# Reshaping a nanobody interface against a DUF3331 protein

Our target is a DUF3331 domain-containing protein from Burkholderiaceae. The site is a patch of strands and loops where hydrophobic side chains lie among polar and charged ones.

Target sequence: MDNDRSSLYISIVEQLSPTMISISWSNPCMGRYADQVWRVGLAHTESVCMLSGASIRPGDSVFRPRTQRSHVPINHDRMILASAVAGLFPESVTSKSAET

Starting nanobody: EVQLVESGGGLVQPGGSLRLSCAASGRISRILSMAWYRQAPGKGRELVAGIYLDGSIDYADSVKGRFTISRDNAKNTLYLQMNSLRPEDTAVYYCVALVVYYPGGSPRKYEYYIYWGQGTLVTVSS

The predicted pose of the binder on its target:
Amino acid sequence: MDNDRSSLYISIVEQLSPTMISISWSNPCMGRYADQVWRVGLAHTESVCMLSGASIRPGDSVFRPRTQRSHVPINHDRMILASAVAGLFPESVTSKSAET
Amino acid sequence: EVQLVESGGGLVQPGGSLRLSCAASGRISRILSMAWYRQAPGKGRELVAGIYLDGSIDYADSVKGRFTISRDNAKNTLYLQMNSLRPEDTAVYYCVALVVYYPGGSPRKYEYYIYWGQGTLVTVSS
Repeated sequence: MDNDRSSLYISIVEQLSPTMISISWSNPCMGRYADQVWRVGLAHTESVCMLSGASIRPGDSVFRPRTQRSHVPINHDRMILASAVAGLFPESVTSKSAET
Repeated sequence: EVQLVESGGGLVQPGGSLRLSCAASGRISRILSMAWYRQAPGKGRELVAGIYLDGSIDYADSVKGRFTISRDNAKNTLYLQMNSLRPEDTAVYYCVALVVYYPGGSPRKYEYYIYWGQGTLVTVSS
């Protein structure tokens, strides 16, 4: 099943806190989550934002599915740029990079 | 504004050890995560190890069991103990911090900032 983009559904349900968002995620081949918590962090690898399609580089600010010690989500390697979340909730969140 | 200063890099023989430090200073609101990334010559930047505010830790598979990340919250200092070093660990190592600020006083208004250090070179060579 390599045509995930045409069948994949992802939507931000709400911003729960400065560090957490709630995501509705559905993939016909892998499963679904109605209210999955994603946590803000730093991108580990190069990837593509699941929401915007923009490139993600290591060290970018992203949201990822929160992993519990006893539970690893099937979409654990998916990421959304924090800037893409801010675009949906313009009064809530802004993401910037600053180098020293 | 936050400044990150790395130290502890240098030249070391294979099998040796180094300890990297990263001191964070400036107006620090709340650090959500700190991490070490590295970039070898001709290669892309990659995660080495990261630590979240809640203490959870991620390591790259290539360094598990050899490297240990830790932090001193009182000093806002991040450490990386690197043991059993290999030539493929040769890279510039960067300290990175994800910080949140709450401008304007609104409970819904917060900003994420990413700060990078200038890097410290680690060379593993005989």

Numbering runs sequentially along each chain. We compare each mutant with the reference, meaning the best design so far. All structures and outcomes come from computation, not experiment.

## 1. Ile114Met

We begin in the binder's CDR3, where Ile114 rests against target Leu42, Asp60 and Ser61 and pairs its backbone with Lys96 and Ala98. The predicted effect of Ile114Met is highly unfavorable for binding. No reliable complex emerges, perhaps because the longer side chain does not fit.

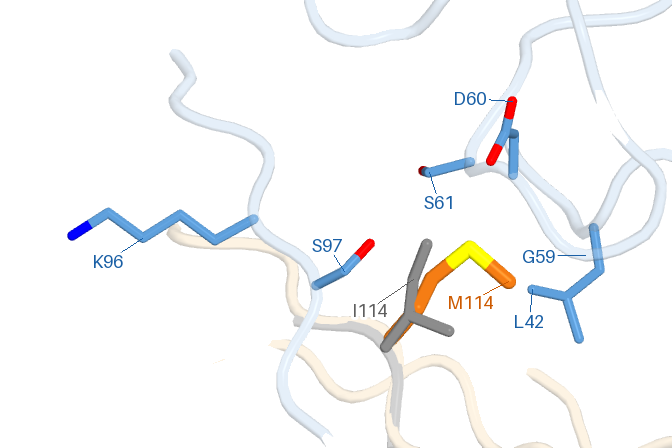
Ile114Met overlaid on the reference pose, with the old side chain gray, the new one orange, and target residues including Leu42, Asp60 and Ser61 blue. In every panel, a dashed line is a polar contact in that particular model; the text counts only contacts that most of the models share.

## 2. Leu98Tyr/Ile114Tyr

This pair changes Ile114 and another CDR3 residue, Leu98, which covers target Val40, Gly41 and Leu42. Leu98Tyr/Ile114Tyr presumably makes the binder far inferior to the reference. Its placement is uncertain, and either ring might crowd the surface around Leu42.

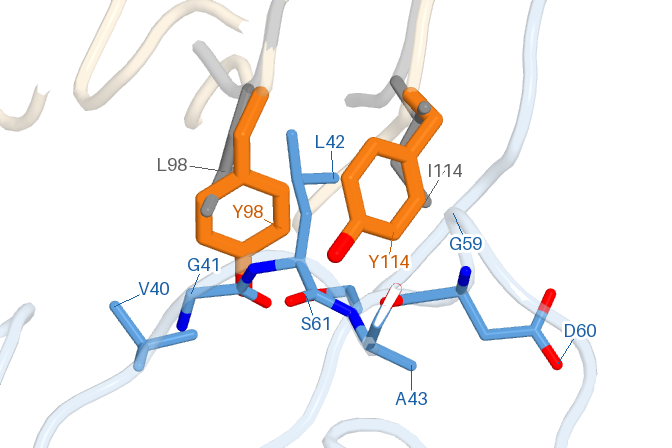
Leu98Tyr/Ile114Tyr overlaid on the reference pose, near target Val40, Leu42 and Asp60.

## 3. Asp58Arg/Arg108Gln

Asp58 in CDR2 hydrogen-bonds to target His44, while Arg108 in CDR3 grazes target Glu91 and Ser92. If the binder takes on Asp58Arg/Arg108Gln, engagement will likely be severely impaired. We get no dependable pose. Repulsion from target Arg64 could contribute, though either replacement may be responsible.

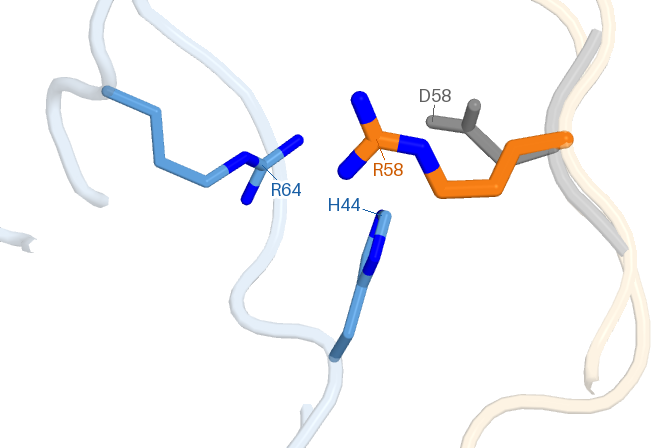
Asp58Arg overlaid on the reference pose, beside target His44 and Arg64.

## 4. Ser33Arg/Tyr112Val

Ser33 in CDR1 brushes target Leu42. Tyr112 in CDR3 nestles among target Val40, Phe63 and Ala82 and hydrogen-bonds to the Pro18 backbone. With Ser33Arg/Tyr112Val, predicted binding comes out much weaker than for the reference. There is no convincing complex, and the lost ring is a natural suspect.

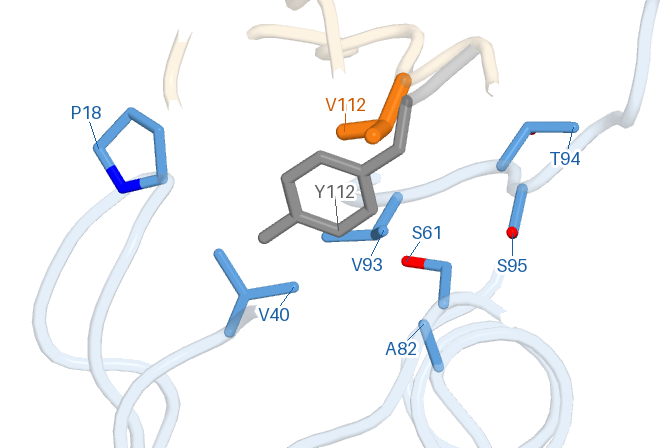
Tyr112Val overlaid on the reference pose, near target Pro18, Val40 and Ala82.

## 5. Tyr112Val

Now the same tyrosine changes alone. Computed affinity after Tyr112Val stands far below that of the reference. This replacement suffices to lose a reliable pose, probably because valine can neither fill the ring's space nor supply its hydroxyl.

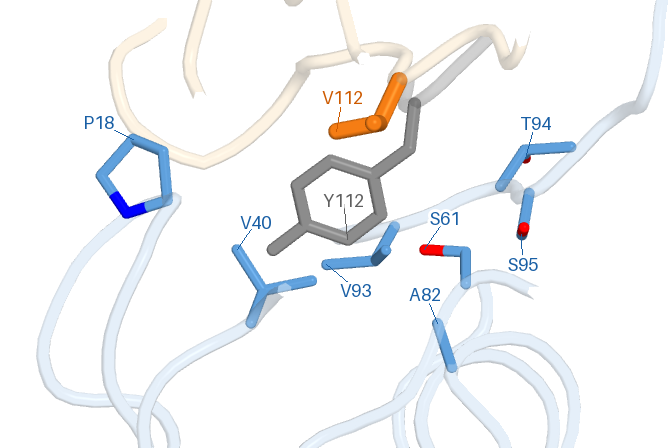
Tyr112Val superimposed on the reference pose, with target Pro18, Val40 and Val93.

## 6. Asp58Glu/Tyr112Val

Here that valine accompanies a longer acid at binder position 58, beside target His44. All told, the Asp58Glu/Tyr112Val mutant is expected to bind much more weakly. No clear pose results, and since valine alone does that, we learn little about glutamate.

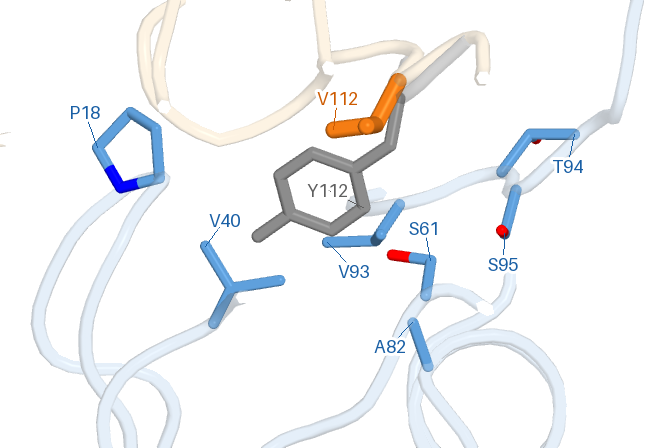
Tyr112Val laid onto the reference pose, with target Val40, Ser61 and Ala82.

## 7. Glu111Met

Glu111 in CDR3 leans on target Thr94. The predicted effect of Glu111Met is neutral for binding, so we keep the reference. Methionine only skims Thr94, suggesting that this contact matters little.

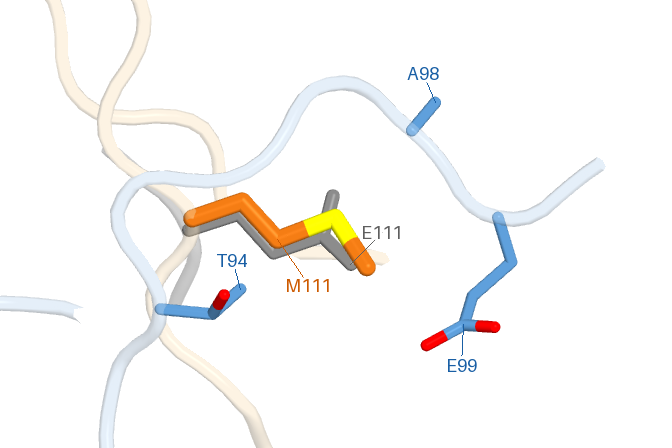
Glu111Met with target Thr94, Ala98 and Glu99.

## 8. Ile114Tyr

We return to binder Ile114, against target Leu42, Asp60 and Ser61. For binding, Ile114Tyr presumably leaves the nanobody far inferior to the reference. Its pose is unreliable even with binder Leu98 intact, consistent with limited room at position 114.

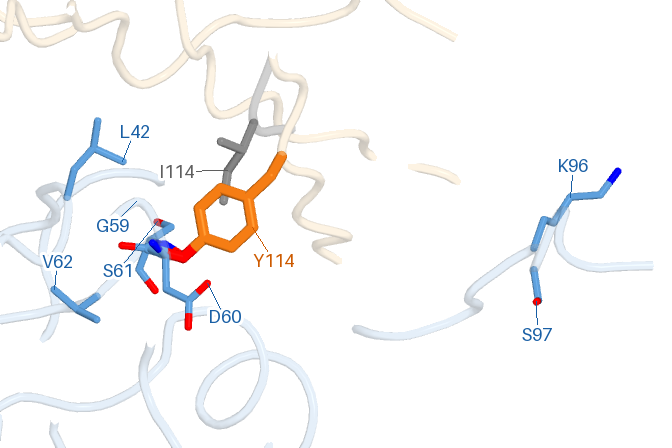
Ile114Tyr with target Leu42, Asp60 and Ser61.

## 9. Glu111Tyr/Tyr113Trp

Binder Glu111 and Tyr113 flank Tyr112, touching target Thr94 and Lys96 respectively. If the binder takes on Glu111Tyr/Tyr113Trp, engagement will likely be preserved, and the reference stays. Neither new ring makes a lasting contact, so both may face away from the target.

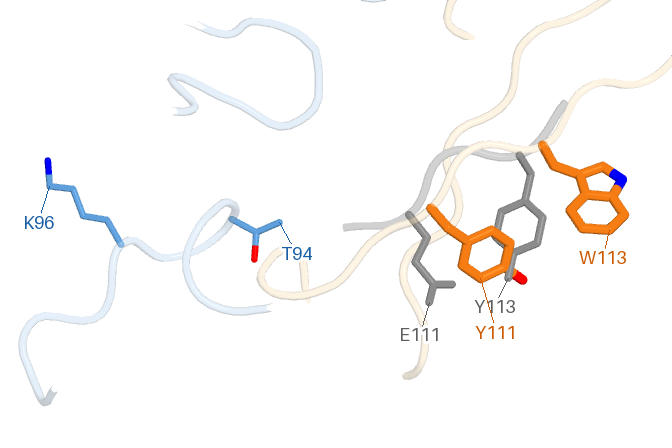
Glu111Tyr/Tyr113Trp with target Thr94 and Lys96.

## 10. Leu98Glu/Tyr110Ile

Binder Leu98 covers target Val40 through Leu42. Tyr110, also in CDR3, hydrogen-bonds to target Gln15 and the Ser17 backbone and lies against Pro18. With Leu98Glu/Tyr110Ile, modelled binding comes out far weaker. No trustworthy pose appears. Burying a charge on a hydrophobic patch could explain this, but neither replacement is isolated.

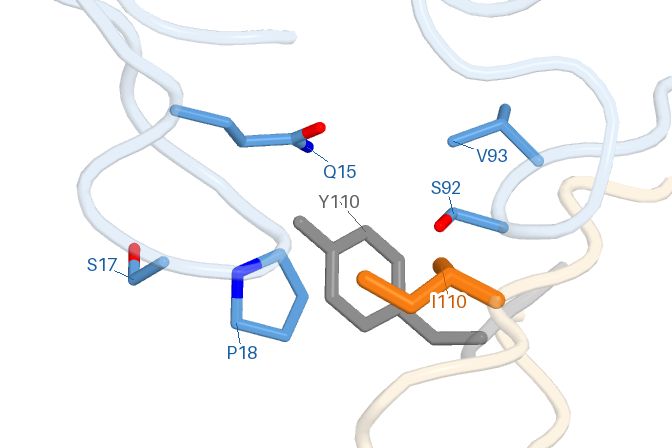
Tyr110Ile with target Gln15, Ser17 and Pro18.

## 11. Arg108Lys/Tyr112Gly

Binder Arg108 lightly touches target Glu91 and Ser92, whereas Tyr112 reaches target Phe63 and its neighbors. Predicted affinity after Arg108Lys/Tyr112Gly stands far below that of the reference. The complex is poorly defined, plausibly because glycine leaves the ring's space empty.

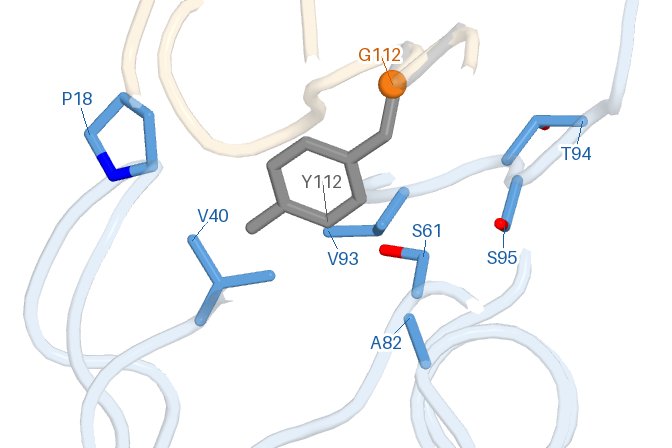
Tyr112Gly overlaid on the reference pose, near target Pro18, Val40 and Ala82.

## 12. Tyr110Val/Tyr112Val

Both of these binder tyrosines contact target Pro18 and Val93. All told, the Tyr110Val/Tyr112Val mutant is predicted to bind far more weakly. It finds no convincing pose, which Tyr112Val alone could account for.

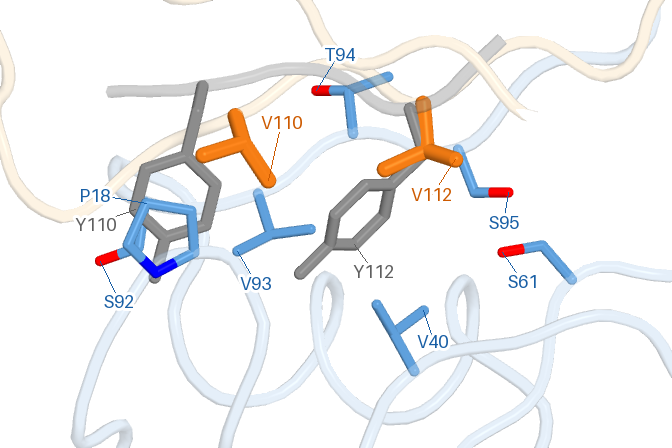
Tyr110Val/Tyr112Val overlaid on the reference pose, near target Pro18, Val40 and Val93.

## 13. Ser33Tyr/Tyr113Gln

Binder Ser33 scarcely reaches target Leu42, and Tyr113 rests on target Lys96. The predicted effect of Ser33Tyr/Tyr113Gln is favorable for binding, and this becomes our reference. Tyr33 now presses against Leu42, while Gln113 has no persistent contact. Better coverage of the leucine is a plausible reason, although the replacements share the credit.

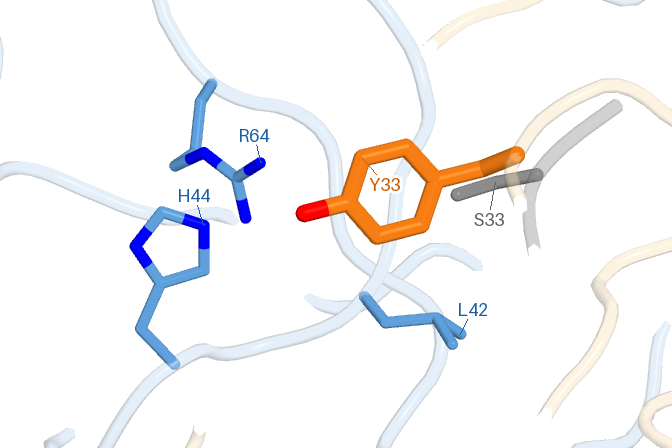
Ser33Tyr with target Leu42, His44 and Arg64.

## 14. Tyr110Val

In this reference, binder Tyr110 hydrogen-bonds to target Gln15 and touches Pro18 and Val93. In terms of predicted binding, Tyr110Val makes the binder superior, so we carry it forward.

Val110 keeps the Pro18 contact and pairs its backbone with target Thr94. Binder Tyr52 trades a hydrogen bond to target Arg64 for one to the Val40 backbone, and binder Ser56 loses its bond to target Arg39. Valine's preference for an extended backbone may help the pairing. This suggests that the earlier losses involving position 110 came from the accompanying replacements.

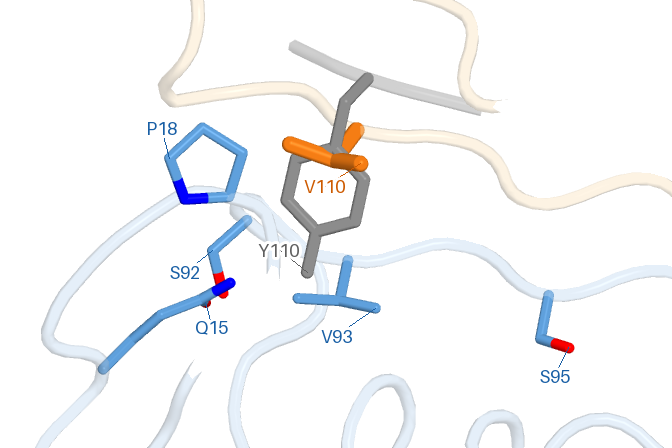
Tyr110Val with target Gln15, Pro18 and Val93.

## 15. Leu32Arg/Asp58Lys

Leu32 in CDR1 touches target Thr19. Binder Asp58 lies against target His44 and now forms a salt bridge with Arg64. If the binder takes on Leu32Arg/Asp58Lys, engagement will likely be severely impaired. No reliable pose remains. As with Asp58Arg, a positive charge facing Arg64 is suspect, but we cannot exclude Leu32Arg.

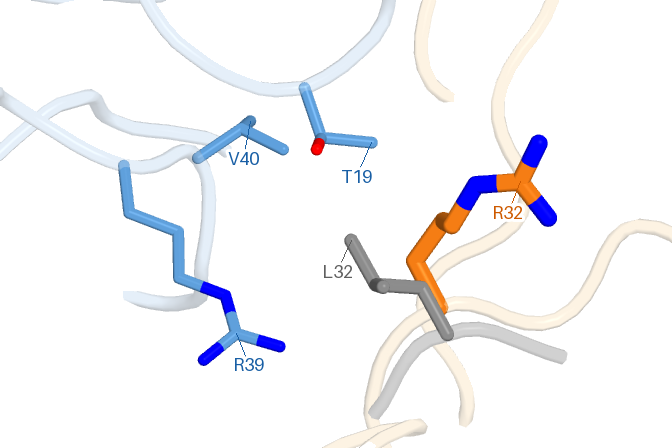
Leu32Arg overlaid on the reference pose, near target Thr19, Arg39 and Val40.

## 16. Tyr33Glu/Ile114Asn

Binder Tyr33 and Ile114 both touch target Leu42, the isoleucine also meeting Asp60 and Ser61. With Tyr33Glu/Ile114Asn, predicted binding comes out stronger, giving us a new reference.

Glu33 still contacts Leu42 and hydrogen-bonds to its backbone and to target His44. Asn114 hydrogen-bonds to the backbone of target Gly59. The pose shifts, and binder framework residues Tyr37 and Arg45 gain bonds to the target backbone at Gly59 and Pro58 respectively, although Arg45 approaches the like charge of target Arg57.

The added hydrogen bonds may outweigh the lost packing, and compact asparagine may fit where methionine and tyrosine do not. We cannot credit either replacement alone.

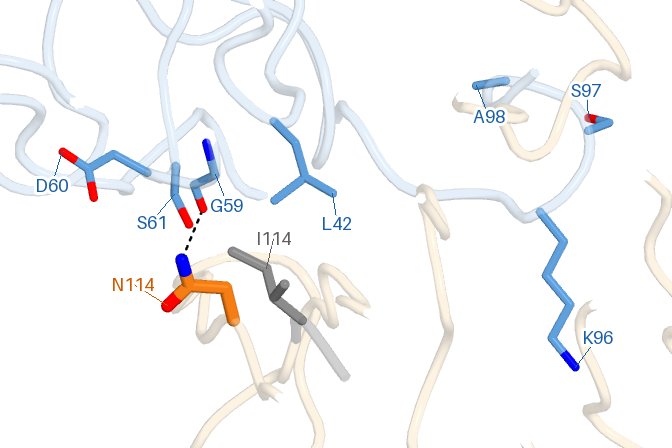
Ile114Asn with target Leu42, Gly59 and Asp60.

## 17. Leu53Phe/Asp54Ser

In CDR2, Leu53 has no regular partner, while Asp54 forms a salt bridge with target Arg39. Expected affinity after Leu53Phe/Asp54Ser stands level with that of the reference, which we keep. The pose shifts and the bridge disappears, but Phe53 meets target Thr19 and binder Lys109 meets target Glu91. Gains and losses may cancel.

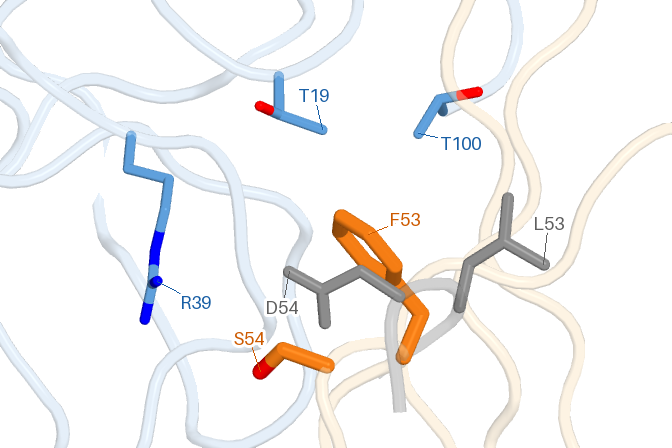
Leu53Phe/Asp54Ser with target Thr19 and Arg39.

## What this target wants

The best design carries Ser33Glu/Tyr110Val/Tyr113Gln/Ile114Asn relative to the start. Its predicted binding is far better, and confidence in its modelled interface is moderate.

Final sequence: EVQLVESGGGLVQPGGSLRLSCAASGRISRILEMAWYRQAPGKGRELVAGIYLDGSIDYADSVKGRFTISRDNAKNTLYLQMNSLRPEDTAVYYCVALVVYYPGGSPRKVEYQNYWGQGTLVTVSS

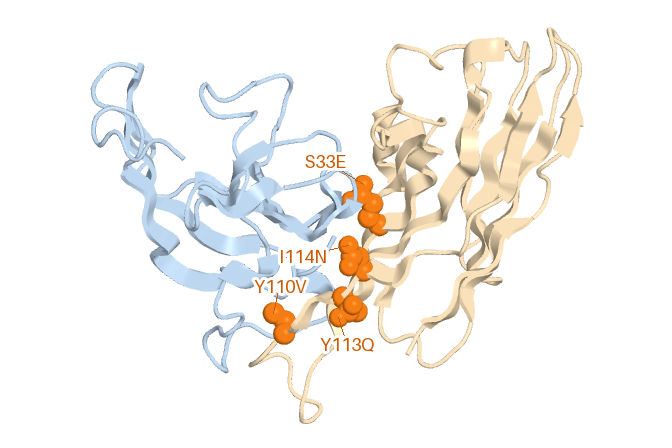
The final complex, with the target pale blue, the binder pale orange and side chains that differ from the start as orange spheres.

The predictions favor keeping binder Tyr112 against target Val40, Phe63 and Ala82, with hydrophobic Leu98 over target Val40 through Leu42. They favor a small valine at binder position 110, and Glu33 together with Asn114 to hydrogen-bond around target Leu42, His44 and Gly59. Binder positions 111 and 113 appear tolerant.

They argue against shrinking Tyr112 or putting long or bulky side chains at position 114. More tentatively, because the evidence comes from paired replacements, they also discourage a positive charge at binder position 58 and an acid or large ring at position 98.